# Design review: a minibinder against an RNase H type-1 domain

Target, an RNase H type-1 domain-containing protein: MKYKIHWLYKTKRGLQTELTTDYMNIEDVLQFAEDFEKTGRVKELSFYDEMDAEWSLKEMKKLSKQVEEDPQEIQVYFDGGYDVQTKEAGVGICVYYKKGNTNYRIRRNAYIEGIYDNNEAEYAALLYGMNTLEELGIKYEVVTLRGDSQVVLQQLAGEWPCYDEHLNHYLDQIEQKAKQMKLKLVCEPISRKQNKEAHQLAAQALEGTTIDSHKEITE

Starting design, a minibinder of 92 residues: MSKRYKVIVFEGSDEIFEAEVESDDGSFEVKVDDDVTLTITFNDDGSVTVRSNDGIEVTVYKPEQRAKNPNVFNVPLKLNPRRSLDVVITIL

Structure prediction before any mutation:
């Protein structure tokens, strides 16, 4: 959303005229508002969005603060474990993000019945990660997806085809959620050693241990 | 004409085989491990057939809308209930 400023300019002798800026992002519009205030020539500032709704300076500052406090630098680690005998999966994810100057970690797992394919657990884990981002209210962000399945990540990135209709359904859901949240997904295959935490969470789900934690961490 | 192919075989998340192969007729073999040899055939209709040494066979056609590169094929091959492969073949 972009905003413009209406500046009711006053001279030293009390003459007044209205000046209008171009539309700009919220960060830039607040910078200009601050600079205008420093002139001592402001009788009034009003702000208008592209829908012609009027905003006060106080409302603009509050909105800007909410945007700054949203999760940033989002990283999702995922892994799926599969039991061939029961045809069931355990999925595990770790989400790292920053909010202000504070780092956070989410650790979650789930047990999933009725798996169709040996590889299905990895797709289910990635979808579980997307659902977690949706619950966080993530929007308009770059999200880094990390896992040790090169097949899943290359298919999601559009580099490799997927001919399995059932697995394509997972990829379609992941893409649809990313589109709805306006996310840019960056797919990064990693080694198994680099994915140990997500792997352990998936294994714990298969063993019947449920994990769901959301904590502030120290990098 | 002779073409070059890159073949990567995955078992789940594990890359178990990788090679570049040259073929004059679009048919060639790769020995993935001691138990599995695959015959890969590019057919005249643009499809690719992967056949295991024990007779399991899968044919896939040119990539659908998802894939950006028409020269990459990903052939799923279920050898048995405990062993499934993804055979990724790139025409170089």
């Amino acid at each position: 959303m972009k905003y413009k400023i209406h500046w009711l300019y006053k001279t030293k002798r009390g003459l007044q005229t209205e000046l209008t800026t171009d539309y700009m992002n919220i960060e830039d519009v607040l910078q200009f508002a601050e600079d205008f205030e420093k002139t001592g020539r402001v009788k009034e500032l009003s702000f208008y969005d592209e829908m012609d709704a009027e905003w006060s300076l106080k409302e603009m500052k509050k909105l800007s603060k909410q945007v700054e406090e949203d999760p940033q630098e989002i990283q999702v680690y995922f892994d799926g474990g599969y039991d061939v005998q029961t045809k069931e999966a355990g999925v595990g994810i770790c989400v790292y993000y920053k909010k202000g100057n504070t780092n956070y970690r989410i650790r979650r797992n789930a047990y999933i019945e009725g798996i169709y394919d040996n590889n299905e657990a990895e797709y289910a884990a990635l979808l579980y990660g997307m659902n977690t981002l949706e619950e966080l209210g993530i929007k308009y962000e770059v999200v880094t997806l990390r896992g040790d399945s090169q097949v899943v990540l290359q298919q999601l990135a559009g580099e490799w085809p997927c001919y399995d209709e059932h697995l394509n359904h997972y990829l379609d859901q992941i893409e649809q959620k990313a589109k709805q949240m306006k996310l840019k997904l960056v797919c990064e295959p990693i080694s198994r050693k680099q994915n140990k935490e997500a792997h352990q969470l998936a294994a714990q789900a298969l063993e019947g241990t449920t994990i769901d934690s959301h904590k502030e961490i120290t990098e | 004409m002779s073409k070059r192919y890159k073949v990567i075989v995955f078992e789940g998340s594990d890359e178990i085989f990788e090679a570049e192969v040259e073929s004059d007729d679009g048919s060639f073999e790769v020995k993935v491990d001691d138990d599995v040899t695959l015959t890969i055939t590019f057919n005249d209709d643009g499809s690719v057939t992967v056949r295991s040494n024990d007779g399991i066979e899968v044919t896939v056609y040119k990539p659908e809308q998802r894939a950006k590169n028409p020269n990459v094929f990903n052939v799923p091959l279920k050898l048995n209930p405990r062993r499934s492969l993804d055979v990724v073949i790139t025409i170089l």

The site on the target had a polar side, around N118, N119, E122, D148 and R192, and a more hydrophobic side, running from V151 to a loop bearing W160, P161 and Y163. Beyond that loop lay a helix with L171 and the acidic D172 and E175.

In the starting design, binder residues S13, D14 and D86 met the polar side. The binder's strands presented F10, V72, N74 and V88 to the hydrophobic side, while the stretch from V60 to K68 followed the target loop and reached the helix.

All structures and binding changes here were predicted by a computational model, and none was measured. Each round mutated the best design so far, called the reference, and was compared with it. Mutations always refer to the binder.

## Round 1: N74L

N74L improved predicted binding and became the reference. The asparagine, on a binder strand, had rested against target P161 alone, whereas leucine reached W160 as well. A nonpolar side chain probably suited these two rings better than an amide, which is costly to shield from water without a hydrogen-bond partner.

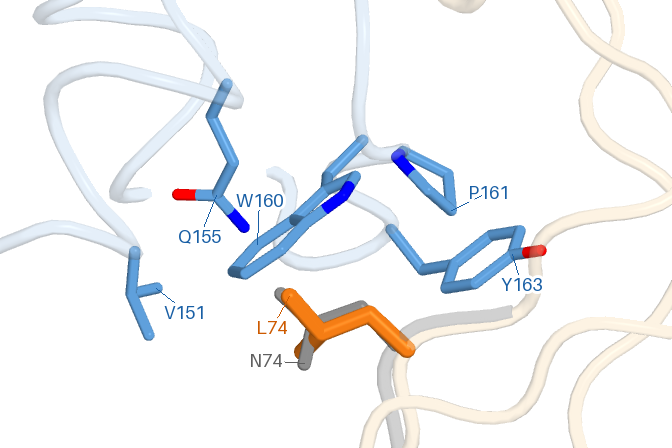
N74L near target W160, P161 and Y163, with the old side chain in gray, the new one in orange and target residues in blue. These views use one predicted model apiece and draw its polar contacts as dashes; only those that persist from model to model count as bonds in the text.

## Round 2: Q65P

Q65P left predicted binding unchanged and was not kept. Neither residue at this loop position made a steady contact with the target. Binder L74 lost its packing on target W160 with no evident penalty, so that particular contact may not have been the whole reason for the leucine's advantage.

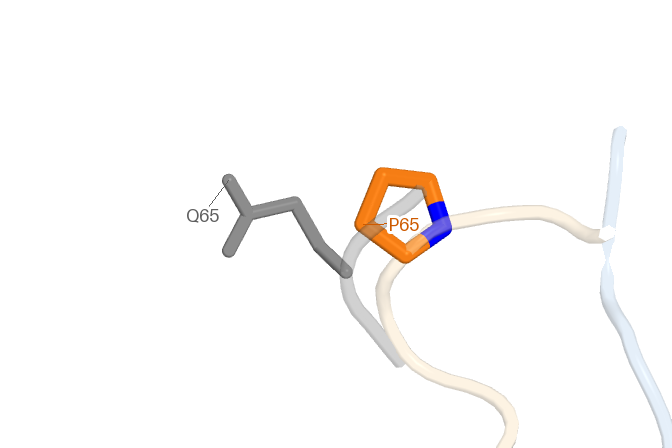
Q65P, with no target residue close enough to be drawn.

## Round 3: G12Q

The predicted effect of G12Q was neutral, and the reference stayed. The loop glycine had only grazed target N119. Glutamine packed against target N118 and formed a backbone hydrogen bond with target R192, while neighboring binder S13 traded its hydrogen bond to target D148 for one to N118. The gains and the loss may have cancelled.

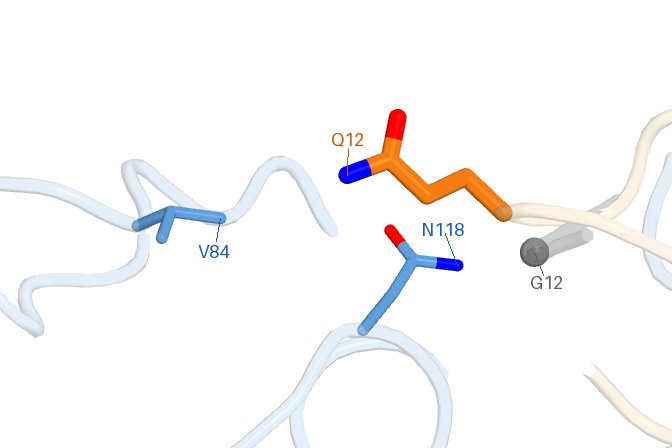
G12Q with target V84 and N118.

## Round 4: F73A

F73A came out level in the prediction and was set aside. Although it lay on a strand between the contacting binder residues V72 and L74, F73 hardly touched target P161 and Y163, and the same was true of alanine. The ring seemed to contribute little to the interface.

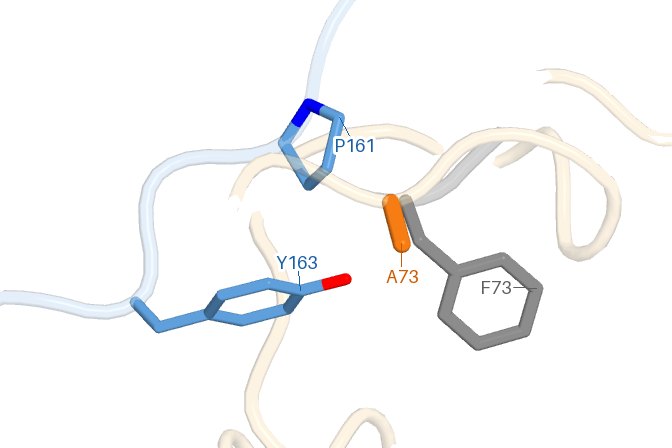
F73A with target P161 and Y163.

## Round 5: K62S

With K62S, predicted binding was again unchanged, so the lysine remained. Both side chains at this loop position merely brushed target Y163, which suggested that neither the lysine's length nor its charge was in use.

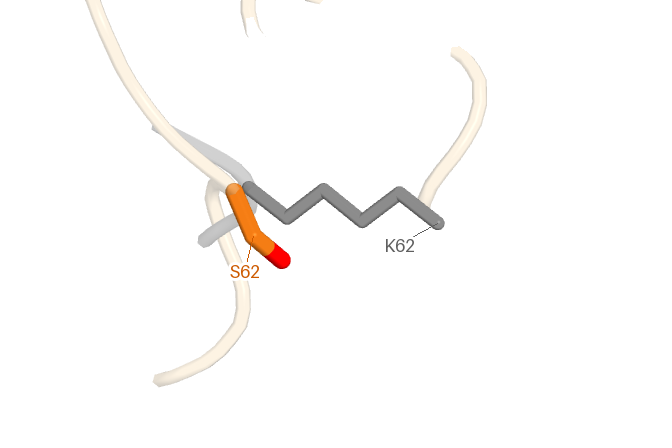
K62S, which had no target residue near enough to draw.

## Round 6: R66E

R66E was neither favored nor disfavored by the calculation and was not adopted. From its loop, the arginine had formed salt bridges with target D172 and E175, hydrogen-bonded to N168 and packed on L171. Glutamate kept no steady contact, and binder A67 also came off target P161.

A new hydrogen bond from binder N69 to target E159 may have compensated in part, and exposed salt bridges often yield little net energy. Even so, the contacts did not fully explain why reversing the charge cost so little.

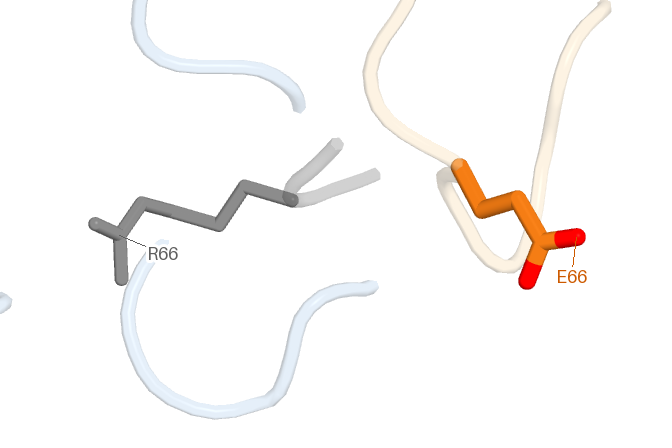
R66E, with the old binder laid onto the new pose and no target residue close enough to be drawn.

## Round 7: G12L/V60F/P63M

G12L/V60F/P63M reduced predicted binding and was dropped. In the binder's loops, L12 packed on target N118, and M63 lay against target Y163 where the proline had met P161. On a strand, F60 packed on Y163 as the valine had.

Binder A67 gained contact with target W160 while L74 lost it, and S13 again switched its hydrogen bond from target D148 to N118. The added bulk may have shifted the fit, but no single mutation could be blamed.

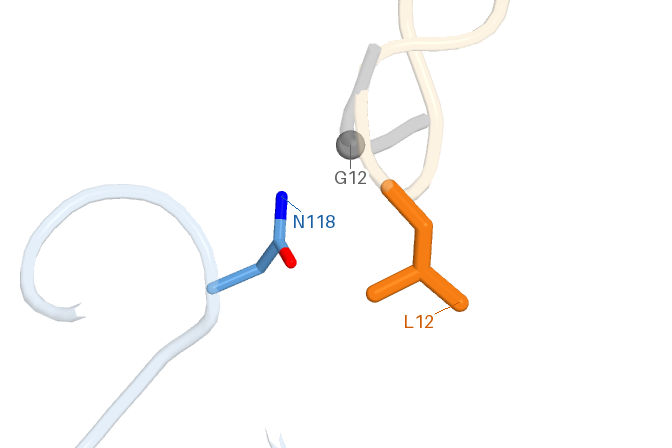
G12L with target N118.

## Round 8: A67V/L74A/V88Y

A67V/L74A/V88Y came out far behind in the prediction, and the reference stood. Binder A67 had packed on target P161, L74 on W160 and P161, and V88 on W160. The variant could not be placed reliably on the target, so its contacts were unknown. Shrinking one side chain while enlarging the other two plausibly spoiled the fit around these target rings, though the individual effects were not separable.

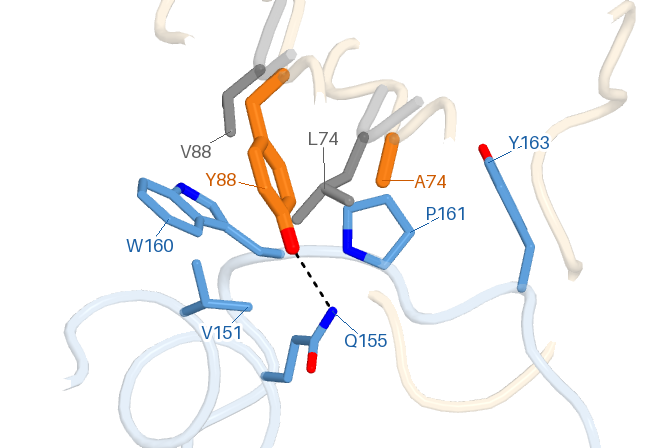
L74A and V88Y with target V151, W160, P161 and Y163.

## Round 9: S13D

S13D made no appreciable difference to predicted binding and was not retained. The loop serine had hydrogen-bonded to target D148 and packed against it. Aspartate hydrogen-bonded to target N118 and packed on D148 and S149, but brought a negative charge close to the target's D79, E122 and D148. Repulsion likely offset the fuller fit.

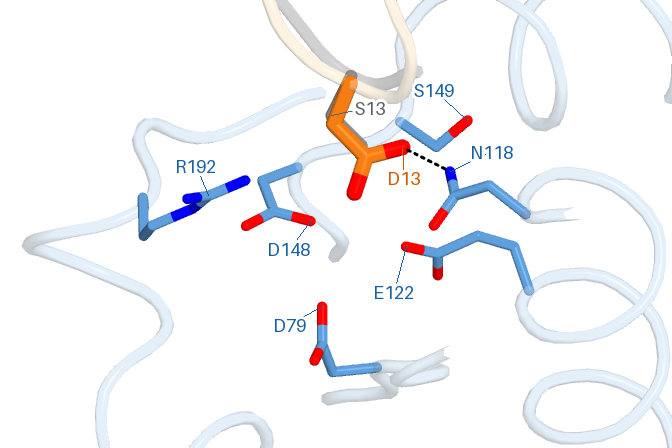
S13D among target D79, N118, E122, D148 and S149.

## Round 10: R66Y/F73L/V88F

The calculation strongly disfavored R66Y/F73L/V88F, which was discarded. Y66 gave up the arginine's contacts with the target helix and settled on target P161 and Y163. L73 stayed marginal, and F88 spread from target W160 onto V151 and P161. Binder L74 lost W160 and gained Y163, and S13 lost its hydrogen bond to target D148.

Since positions 66 and 73 had tolerated other substitutions, crowding by F88 was a reasonable suspect, in keeping with the earlier variant containing V88Y. Neither aromatic was tested alone, however, and Y66 could also have disturbed the fit.

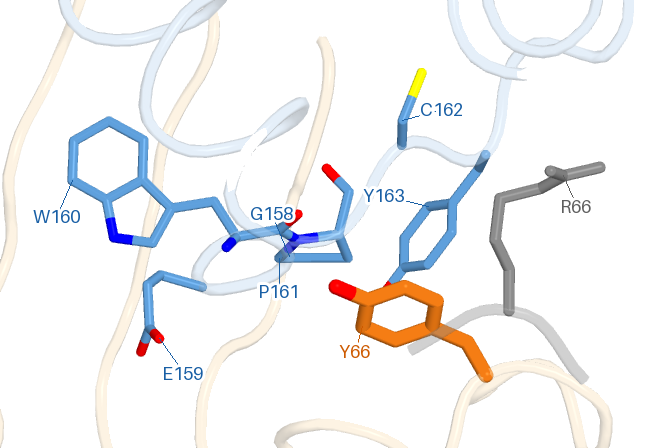
R66Y beside target W160, P161 and Y163, with the old binder laid onto the new pose.

## Round 11: D86Y

The predicted effect of D86Y was negative, so the aspartate stayed. On its strand, tyrosine preserved the hydrogen bond to target N119 and added packing on N119 and V151. Elsewhere, binder A67 gained contact with target W160, but K68 lost both its hydrogen bond to the backbone of target A157 and its packing on G158. The larger ring may have nudged the binder, costing more at the loop than it gained locally.

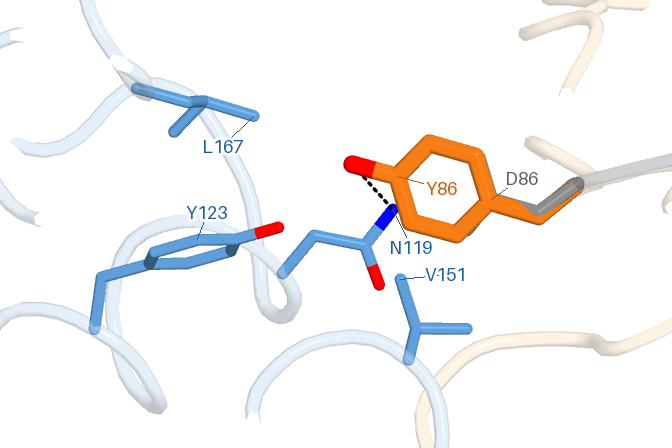
D86Y with target N119, Y123, V151 and L167.

## Round 12: S13N

S13N came out ahead in the prediction and became the reference, joining N74L. Where serine had hydrogen-bonded to target D148, asparagine bonded to N118, E122 and D148 together and extended the packing to S149.

The comparison with S13D was instructive. The two side chains are nearly the same shape, but asparagine is neutral and can donate hydrogen bonds to carboxylates. That probably let it fill the acidic pocket without the repulsion that aspartate faced.

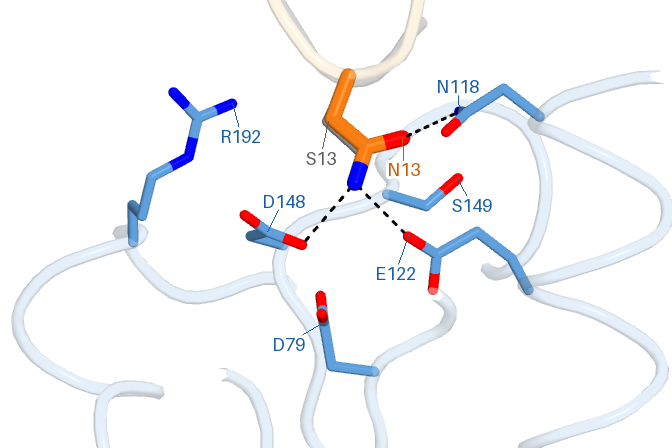
S13N among target D79, N118, E122, D148 and S149.

## Round 13: N13T/R66S/F73I

Predicted binding was greatly reduced by N13T/R66S/F73I, and it was not carried forward. Threonine packed on target E122, D148 and S149 and hydrogen-bonded to R192, but lacked the asparagine's bonds to N118, E122 and D148. S66 lost the target helix and only skimmed G158, binder A67 left target P161, and I73 remained peripheral.

Given the earlier tolerance at positions 66 and 73, the missing amide at 13 was the likeliest contributor, although this combination did not isolate it.

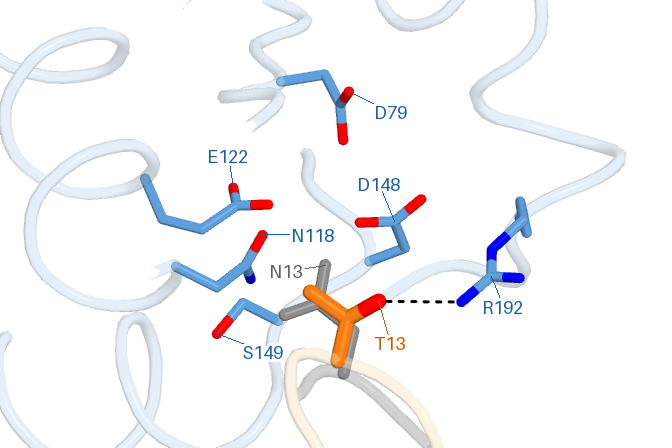
N13T with target N118, E122, D148, S149 and R192.

## Round 14: F10P

F10P was disfavored by the calculation and left behind. The phenylalanine had covered target Q150, V151 and W160, while proline reached only W160. Binder I8, D14 and Q65 picked up packing on target W160, S191 and Y163, respectively, but N13 lost its hydrogen bonds to target N118, E122 and D148. Besides covering less surface, proline may have distorted the strand leading into the N13 loop.

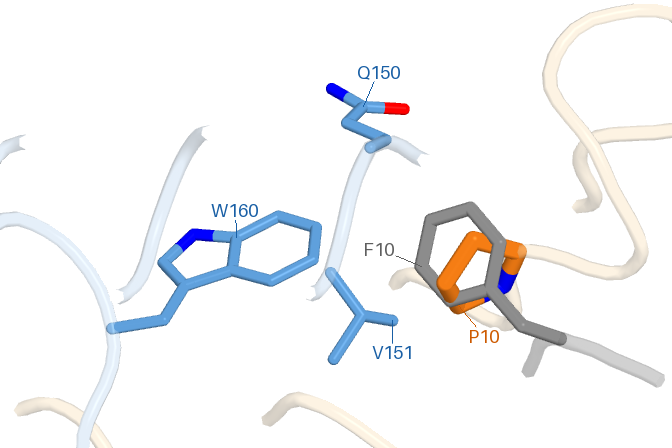
F10P with target Q150, V151 and W160.

## Round 15: F73A

Tried on the reference that now included S13N, F73A once more left predicted binding unchanged and was not kept. Both phenylalanine and alanine stayed at the fringe of target P161 and Y163, as they had before.

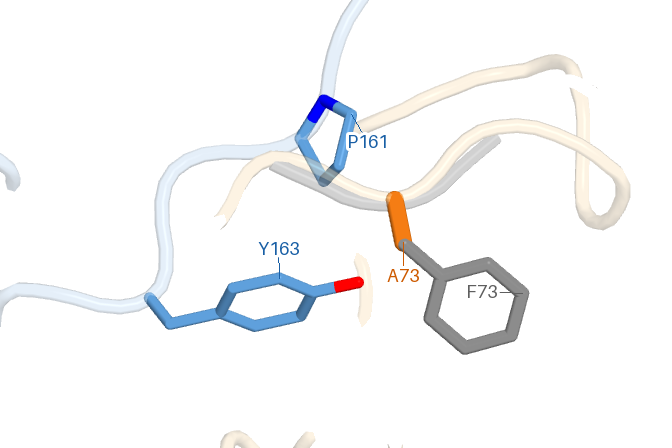
F73A beside target P161 and Y163.

## Round 16: F10E

F10E had a large negative effect on predicted binding, so F10 remained. Glutamate hydrogen-bonded to target Q150 and still touched V151, as binder D86 now did too, but it no longer packed on W160. A carboxylate was probably a poor replacement for a ring on this largely nonpolar surface. Both substitutions tried at position 10 pointed to a need for broad hydrophobic coverage.

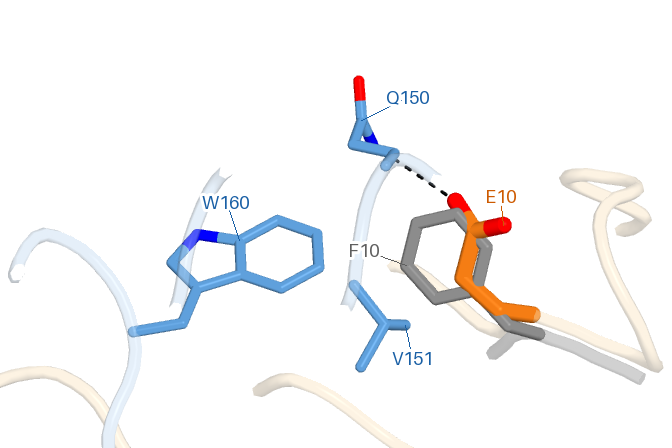
F10E with target Q150, V151 and W160.

## Round 17: Y61D/E64P/A67S

Y61D/E64P/A67S was favored by the calculation and became the reference. All three mutations lay in one binder loop. Y61 had scarcely touched target Y163 in the preceding reference, whereas D61 made a backbone hydrogen bond to it, as Y61 had in the starting design. E64 had lacked a steady partner, but P64 packed on target P161 and Y163, while binder P63 lost its contact with Y163. S67 rested on P161 as the alanine had.

Proline may have stiffened the loop while offering a nonpolar ring to the target, but the credit belonged to the set as a whole.

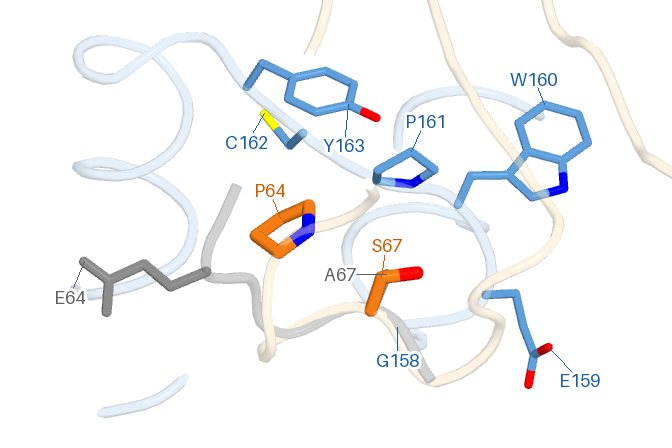
A67S and E64P along the target loop containing W160, P161 and Y163.

## The resulting design

The best design overall carried S13N/Y61D/E64P/A67S/N74L. It came out far ahead of the start in the prediction, and its interface was modelled with confidence.

Final sequence: MSKRYKVIVFEGNDEIFEAEVESDDGSFEVKVDDDVTLTITFNDDGSVTVRSNDGIEVTVDKPPQRSKNPNVFLVPLKLNPRRSLDVVITIL

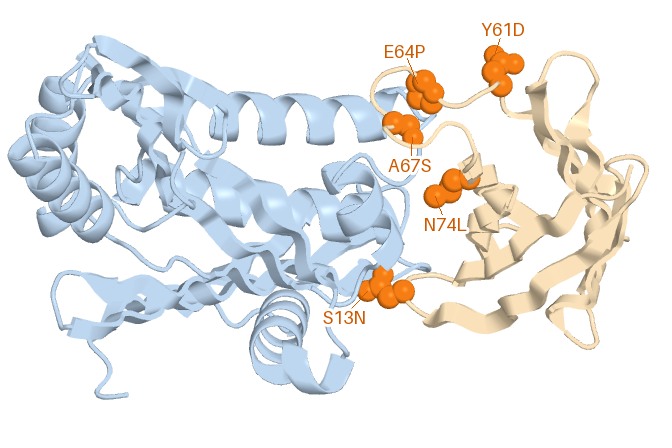
The whole final complex, with the target in pale blue, the binder in pale orange and the side chains that differ from the start as orange spheres.

## What the target wants from a binder

On the hydrophobic side, the predictions favored phenylalanine at binder position 10, across target Q150, V151 and W160, and leucine at 74, against P161. Binder V72 and V88 completed the packing around W160. The loop combination of D61, P64 and S67 was favored along target P161 and Y163, with K68 holding the backbone at A157 and G158.

On the polar side, the predictions favored a neutral hydrogen-bond donor, asparagine, at binder position 13, facing target N118, E122 and D148. Aspartate there offered no gain over serine. Binder D14 paired with target R192, though it was never varied, and the small D86 was preferred to tyrosine beside target N119.

Binder positions 62, 65 and 73 tolerated the single mutations tried, as did 12 with glutamine and 66 despite its salt bridges. The calculations argued against proline or an acid at 10, a bulky ring at 86 and, less certainly, aromatics at 88 or threonine at 13. Overall they favored matching each part of the site in size and chemistry over simply adding bulk.